Student: The target is prophage pi2 protein 38 from Allobaculum stercoricanis: MTKDRLDKVLQAFDYPCAWGLFKTPQVPPYVIYDNGNSRNVYSDERILKTIDSFEIELYHNDYAERLKFENYLTQSGIIWQRFVSDTYISSEDVFQSIYEVVR

The starting design is a 74-residue minibinder: GVDLDEAASRHRDPERARRIAEVLRRERPEAYEYFVRLLREVPPEISGRSLLRLARRFAWRRGLEVAEIFREVQ

Structure prediction before any mutation:
Amino acid sequence: MTKDRLDKVLQAFDYPCAWGLFKTPQVPPYVIYDNGNSRNVYSDERILKTIDSFEIELYHNDYAERLKFENYLTQSGIIWQRFVSDTYISSEDVFQSIYEVVR
Amino acid sequence: GVDLDEAASRHRDPERARRIAEVLRRERPEAYEYFVRLLREVPPEISGRSLLRLARRFAWRRGLEVAEIFREVQ
């Protein structure tokens, strides 16, 4: 997965999206994506491969908004894994879901 | 403080959490209190950049100059 391809997929969707941050706050639903974690695959003490990822954050009001987004990612051929599901953020009155996409 | 240390230490990026809290304490003590509560509310595996984005949002809602006050926290 390249950043160029991920840009095109996310920018074509119905929800506002930004790489890194929005300059001004958005009303949910909205999407923010960024570089994710990296991990090394070792053999003995030598790095065989570094695996990079993207992290996608969806801020949403309800399950339907999350389902619409997830269905869109799947239909777009994105291999995603949600590792944070529907965290309610009381000060912002919003749900947060976060996905990993391997680069 | 001790409350901040406990909340931040469980997170994936405790150093960034502390730096964000320091900025908020300097600018608005009540925003600092909200951020310490946020650290307990959200899962510890979220990124330090995600914490910063949430902090920027509620600082903005309180009329703070978010681009200015968080310039050194990236």

Where do they meet?

Tutor: On the target's strands, where acidic Asp34, Glu55 and Glu57 accompany hydrophobic Ile32, Tyr59, Ile89 and Ile98. Its Pro25 loop and helical Ser90 to Glu92 complete the site. All structures and outcomes here are computed predictions, untested by experiment. Each candidate is compared with the reference, the best design so far.

Student: What do the mutations E45S and R53K do?

Tutor: They rank far worse, with no reliable pose. In the reference, binder Glu45 rests on target Phe83, while Arg53 forms salt bridges with target Asp34 and Glu57, lies against Ile32 and hydrogen-bonds to Gly20's backbone. Lysine keeps the charge but probably cannot span those partners, though either mutation could be responsible.

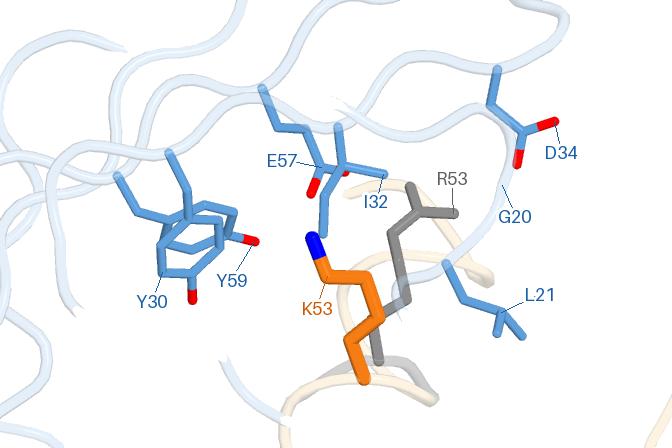
R53K laid onto the reference pose near target Asp34 and Glu57, with the old side chain gray, the new orange and target residues blue. Only one of the repeated predictions is pictured each time, with dashes for its possible hydrogen bonds; the description keeps to bonds found in a majority of the models.

Student: And P43L with R56Y?

Tutor: Predicted affinity decreases sharply, and the binder's placement becomes uncertain. Its Pro43 sits against target Val84 and Thr87, whereas its Arg56 only grazes target Leu21. Proline's rigidity may shape the binder loop, but its effect isn't isolated.

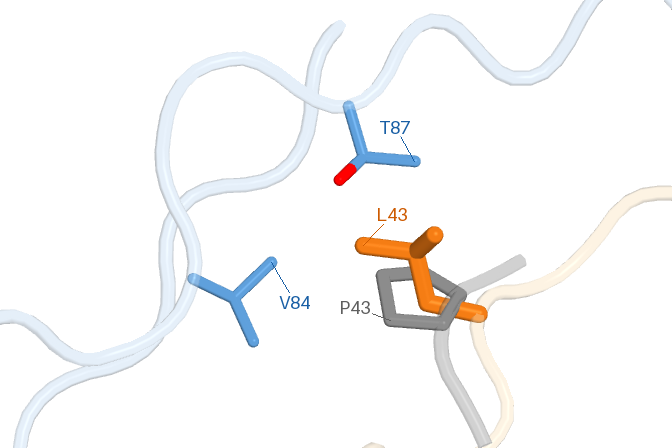
P43L beside target Val84 and Thr87.

Student: What about L54Q with R61W?

Tutor: That ranks far worse, without a dependable pose. Polar glutamine replaces a leucine nestled against target Tyr59 and Ile89, and tryptophan cannot reproduce binder Arg61's salt bridge to target Glu92. Either loss could matter.

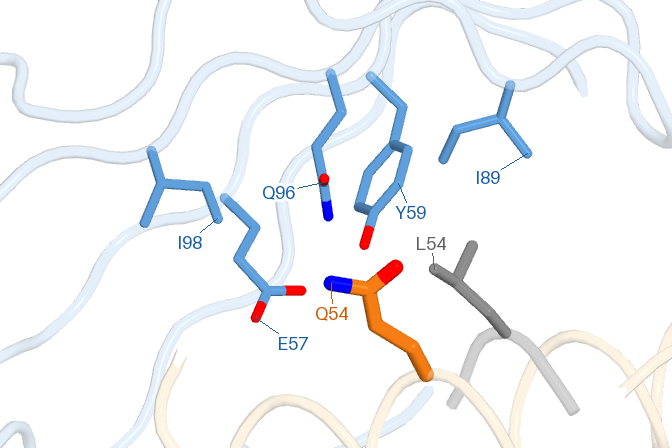
L54Q near target Tyr59 and Ile89.

Student: L38I with E41S?

Tutor: The pair is expected to hurt greatly, leaving no convincing complex. Binder Leu38 just brushes target Ile89, but Glu41 hydrogen-bonds to target Ser90's backbone and side chain. Serine may be too short for that, and isoleucine's branching could also disturb the helix.

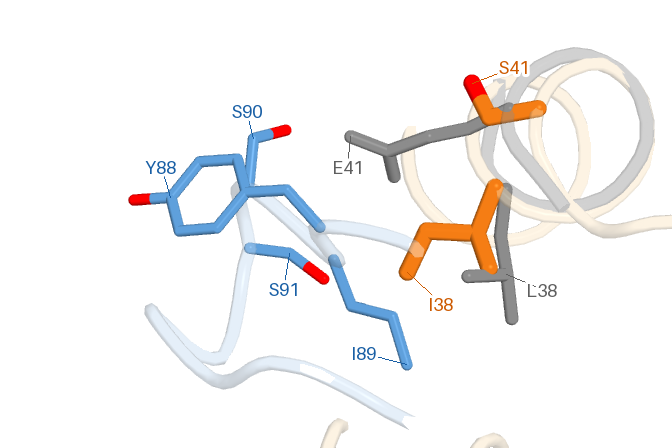
E41S and L38I laid onto the reference pose near target Ile89 and Ser90.

Student: How does R53Q fare alone?

Tutor: Far worse, with no trustworthy pose. Glutamine can hydrogen-bond but lacks the charge to pair with target Asp34 and Glu57, suggesting that this acidic patch needs a long, positive side chain.

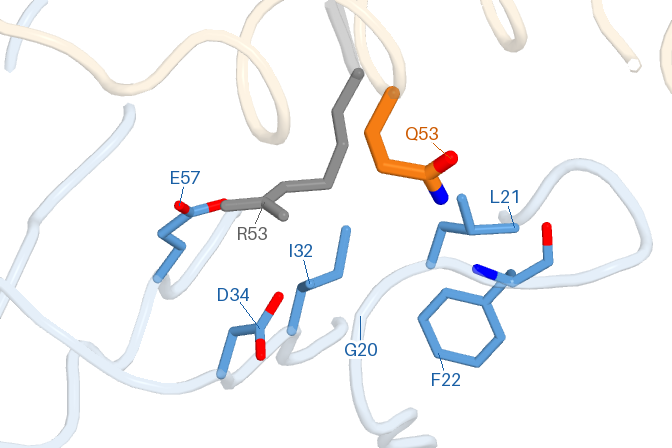
R53Q near target Ile32, Asp34 and Glu57.

Student: And R57A?

Tutor: Predicted affinity falls steeply, and no clear pose emerges. Binder Arg57 hydrogen-bonds to target Tyr30 and the Gln26 backbone while pairing with Glu92. Alanine does none of this, so an anchor is probably lost.

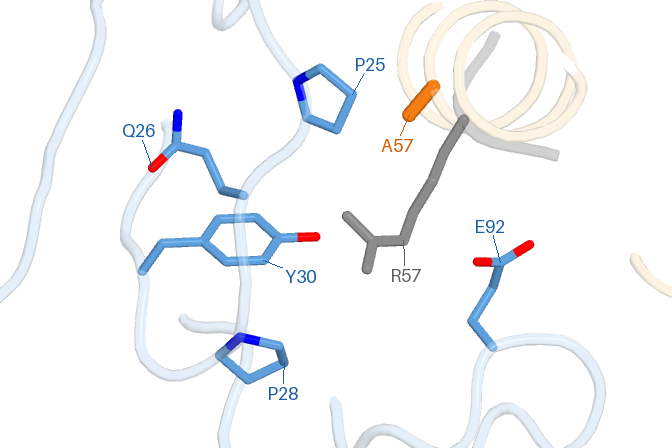
R57A near target Gln26, Tyr30 and Glu92.

Student: What happens with Y34A?

Tutor: It ranks better and becomes the reference. Binder Tyr34 has no lasting target contact, and alanine merely skims target Ser91. Elsewhere, binder Arg53 gains packing against target Leu21, and Arg62 a salt bridge to target Glu92. The binder loses Arg12's bridge to target Glu55, Ser50's hydrogen bond to target Gln96 and Arg57's packing against target Glu92. Removing the bulky ring may let it settle differently.

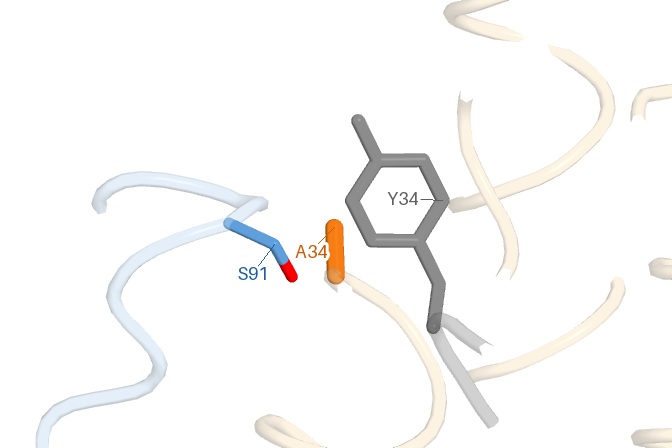
Y34A beside target Ser91.

Student: With Ala34 kept, what does R28A do?

Tutor: It is expected to hurt considerably. Neither side chain holds a target contact, although binder Arg53 loses its packing against target Leu21. The contacts don't explain so large a drop.

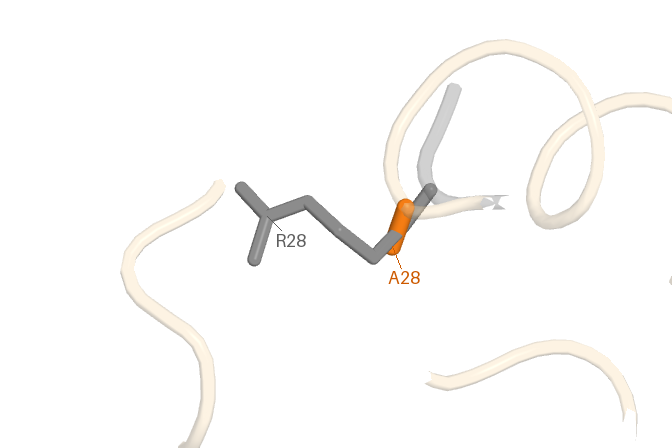
R28A, with no target residue close enough to draw.

Student: E45Y with S50H?

Tutor: This candidate ranks far worse and has no reliable placement. In the reference, binder Glu45 only brushes target Phe83 and Val84, while Ser50 hydrogen-bonds to target Glu57. Both replacements are bulkier, so crowding is plausible at either position.

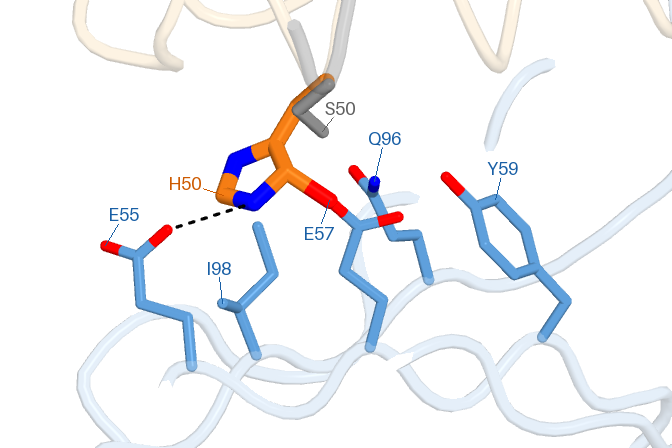
S50H near target Glu55, Glu57 and Gln96.

Student: R37Q with I46F?

Tutor: Predicted affinity decreases greatly, and the pose is unresolved. Binder Arg37 scarcely reaches target Ser90, while Ile46 rests against target Ile98. An aromatic ring may not fit there, though the lost charge could contribute.

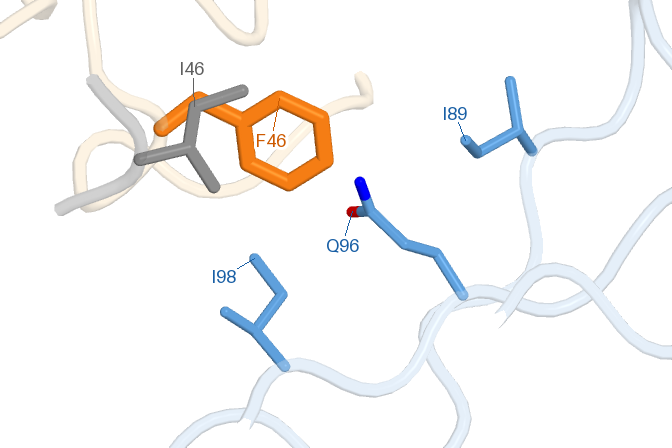
I46F near target Ile89, Gln96 and Ile98.

Student: How about R49K with W60N?

Tutor: They rank far worse. Binder Arg49's salt bridge to target Asp34 gives way to a lysine hydrogen bond with target Asn35's backbone. Asparagine hardly reaches target Pro25, which binder Trp60 covers. Other contacts come and go, but the gains apparently don't compensate.

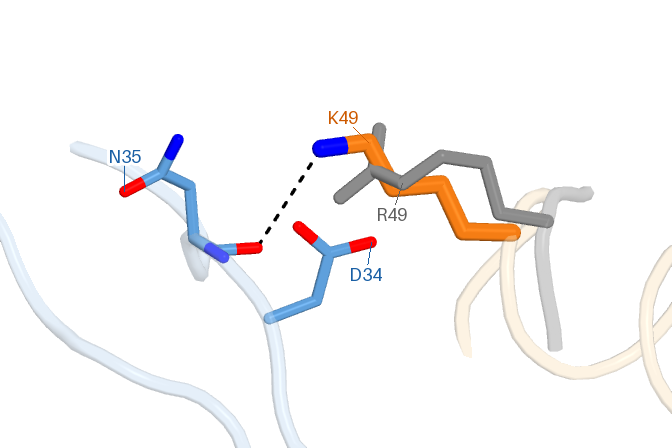
R49K beside target Asp34 and Asn35.

Student: And G48A?

Tutor: The ranking is essentially unchanged, so the reference stays. Neither glycine nor alanine engages the target from this helical position.

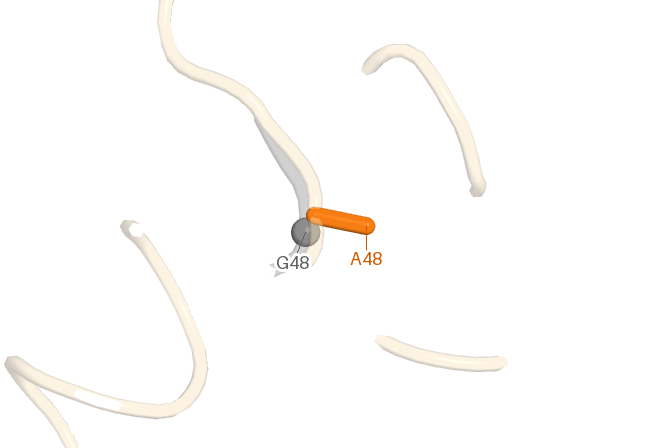
G48A, with no target residue in range.

Student: What does W60H do?

Tutor: It is expected to hurt badly, and the pose becomes unreliable. Binder Trp60 lies against target Pro25. Proline packs well on broad aromatic faces, and histidine's smaller, more polar ring probably offers too little surface.

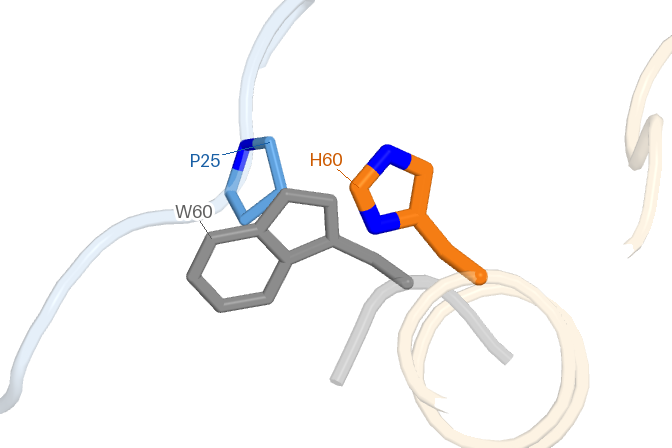
W60H beside target Pro25.

Student: F58M with L64E?

Tutor: Predicted affinity increases, and both join Y34A in the reference. Binder Phe58 presses against target Ser91 and Glu92, which methionine only grazes; position 64 has no stable target contact either way. Binder Arg37 and Ser50 gain hydrogen bonds to target Ser90 and Gln96 respectively, and Val42 shifts from target Ile89 to Thr87. Binder Arg61 loses its hydrogen bond to target Ser91 and packing against Glu92. A flexible methionine may ease the fit, but neither mutation can be credited alone.

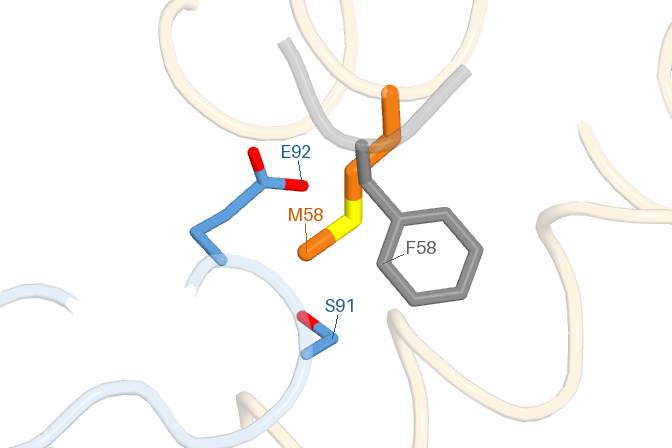
F58M beside target Ser91 and Glu92.

Student: What about G48A with V66S?

Tutor: That ranks worse. Neither position engages the target before or after. Binder Trp60 loses a hydrogen bond to target Lys23's backbone while Arg57 gains packing against target Glu92, so the effect seems indirect.

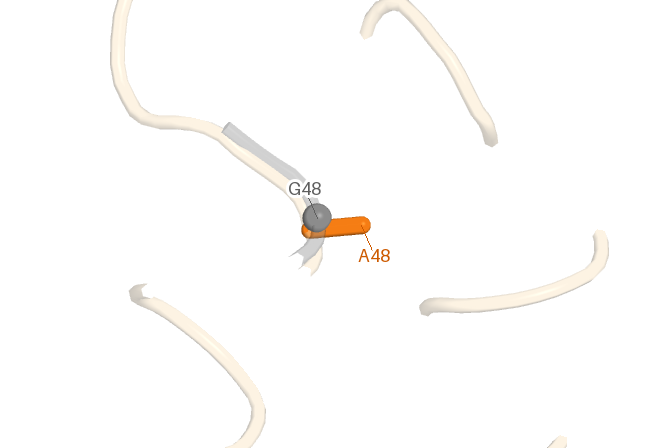
G48A, with no target residue near enough to show.

Student: And V66S alone?

Tutor: Predicted affinity holds about level, and the mutation isn't kept. Position 66 stays off the interface. Binder Trp60 loses its contacts with target Lys23 and Thr24, which suggests those are dispensable.

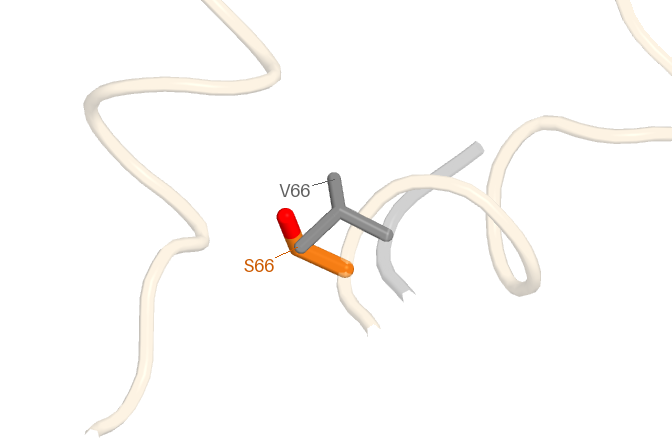
V66S, with no target residue in range.

Student: V66S with V73L?

Tutor: They rank about the same, leaving the reference in place. Neither position makes a lasting target contact. Binder Trp60 loses its bond to target Lys23, and Arg57 gains packing against target Glu92.

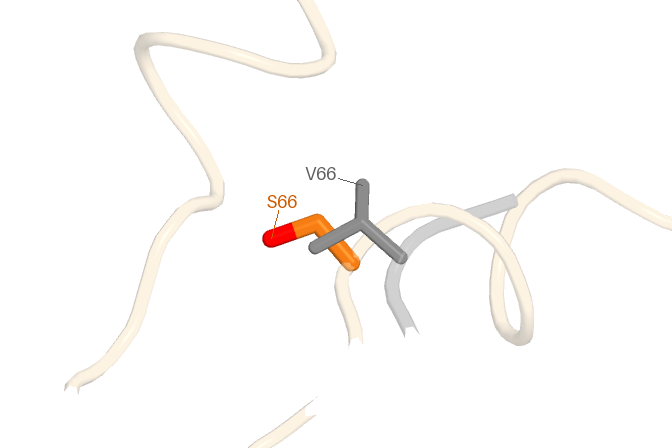
V66S, with no target residue close enough to draw.

Student: And V73L alone?

Tutor: It ranks far worse. Neither valine nor leucine engages the target, yet binder Arg37 loses its bond to target Ser90 and Trp60 its hold on target Lys23 and Thr24, while Arg57 gains packing against target Glu92. Why leucine is tolerated alongside V66S remains unclear.

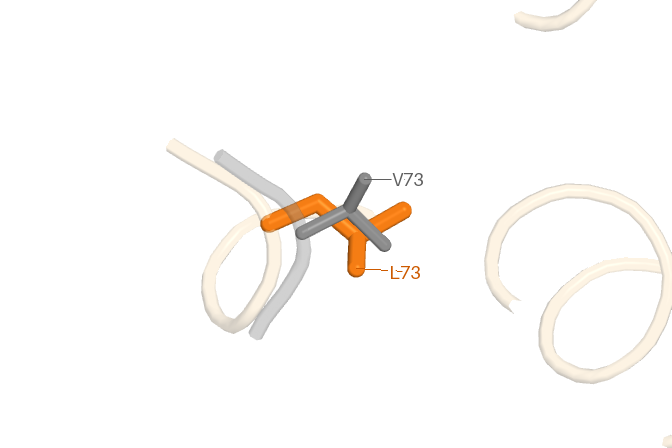
V73L, with no target residue in range.

Student: E27R with G48A?

Tutor: The combination is expected to hurt. Neither position contacts the target consistently, before or after, and binder Arg57's added packing against target Glu92 doesn't explain the decline.

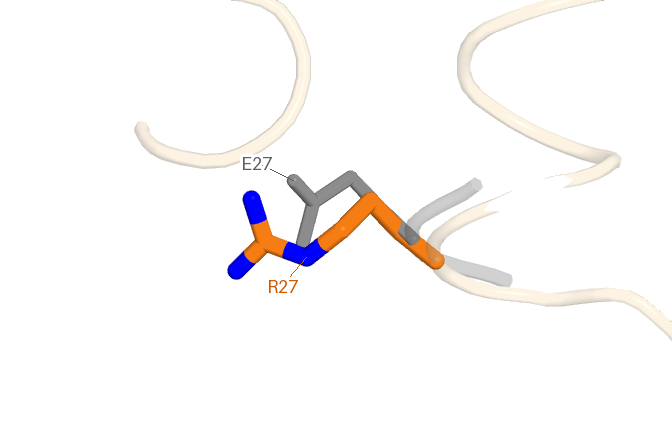
E27R, with no target residue near enough to show.

Student: Which design is best overall?

Tutor: The one carrying Y34A, F58M and L64E, which ranks far better than the start and has a confidently predicted interface: GVDLDEAASRHRDPERARRIAEVLRRERPEAYEAFVRLLREVPPEISGRSLLRLARRMAWRRGEEVAEIFREVQ

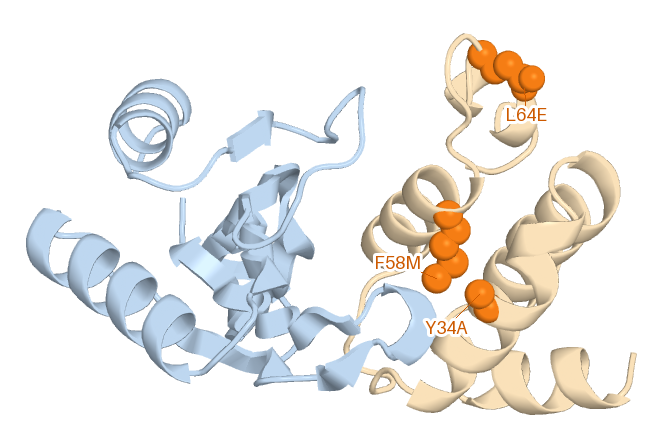
The final complex, with the target pale blue, the binder pale orange and the Y34A, F58M and L64E side chains as orange spheres.

Student: So what does this target want from a binder?

Tutor: The predictions favor arginines facing its acids: Arg53 at target Asp34, Glu55 and Glu57, Arg49 at target Asp34, and Arg57 at target Glu92 and Tyr30. They also favor a broad aromatic, Trp60, against target Pro25. Single mutations support positions 53, 57 and 60 most directly.

Around these, the favored binder sets nonpolar Leu38, Val42, Pro43 and Leu54 against the target patch of Tyr59, Val84, Thr87 and Ile89. Its small Ser47 and Ser50 hydrogen-bond to target Glu55, Glu57 and Gln96, while its long, polar Arg37 and Glu41 reach target Ser90.

The predictions argue against shortening or neutralizing the anchoring arginines, shrinking Trp60 and, less certainly, adding bulk at binder positions 43, 46 and 50. They prefer alanine to tyrosine at position 34, and caution that even positions without target contacts, such as 28 and 73, can be costly to change.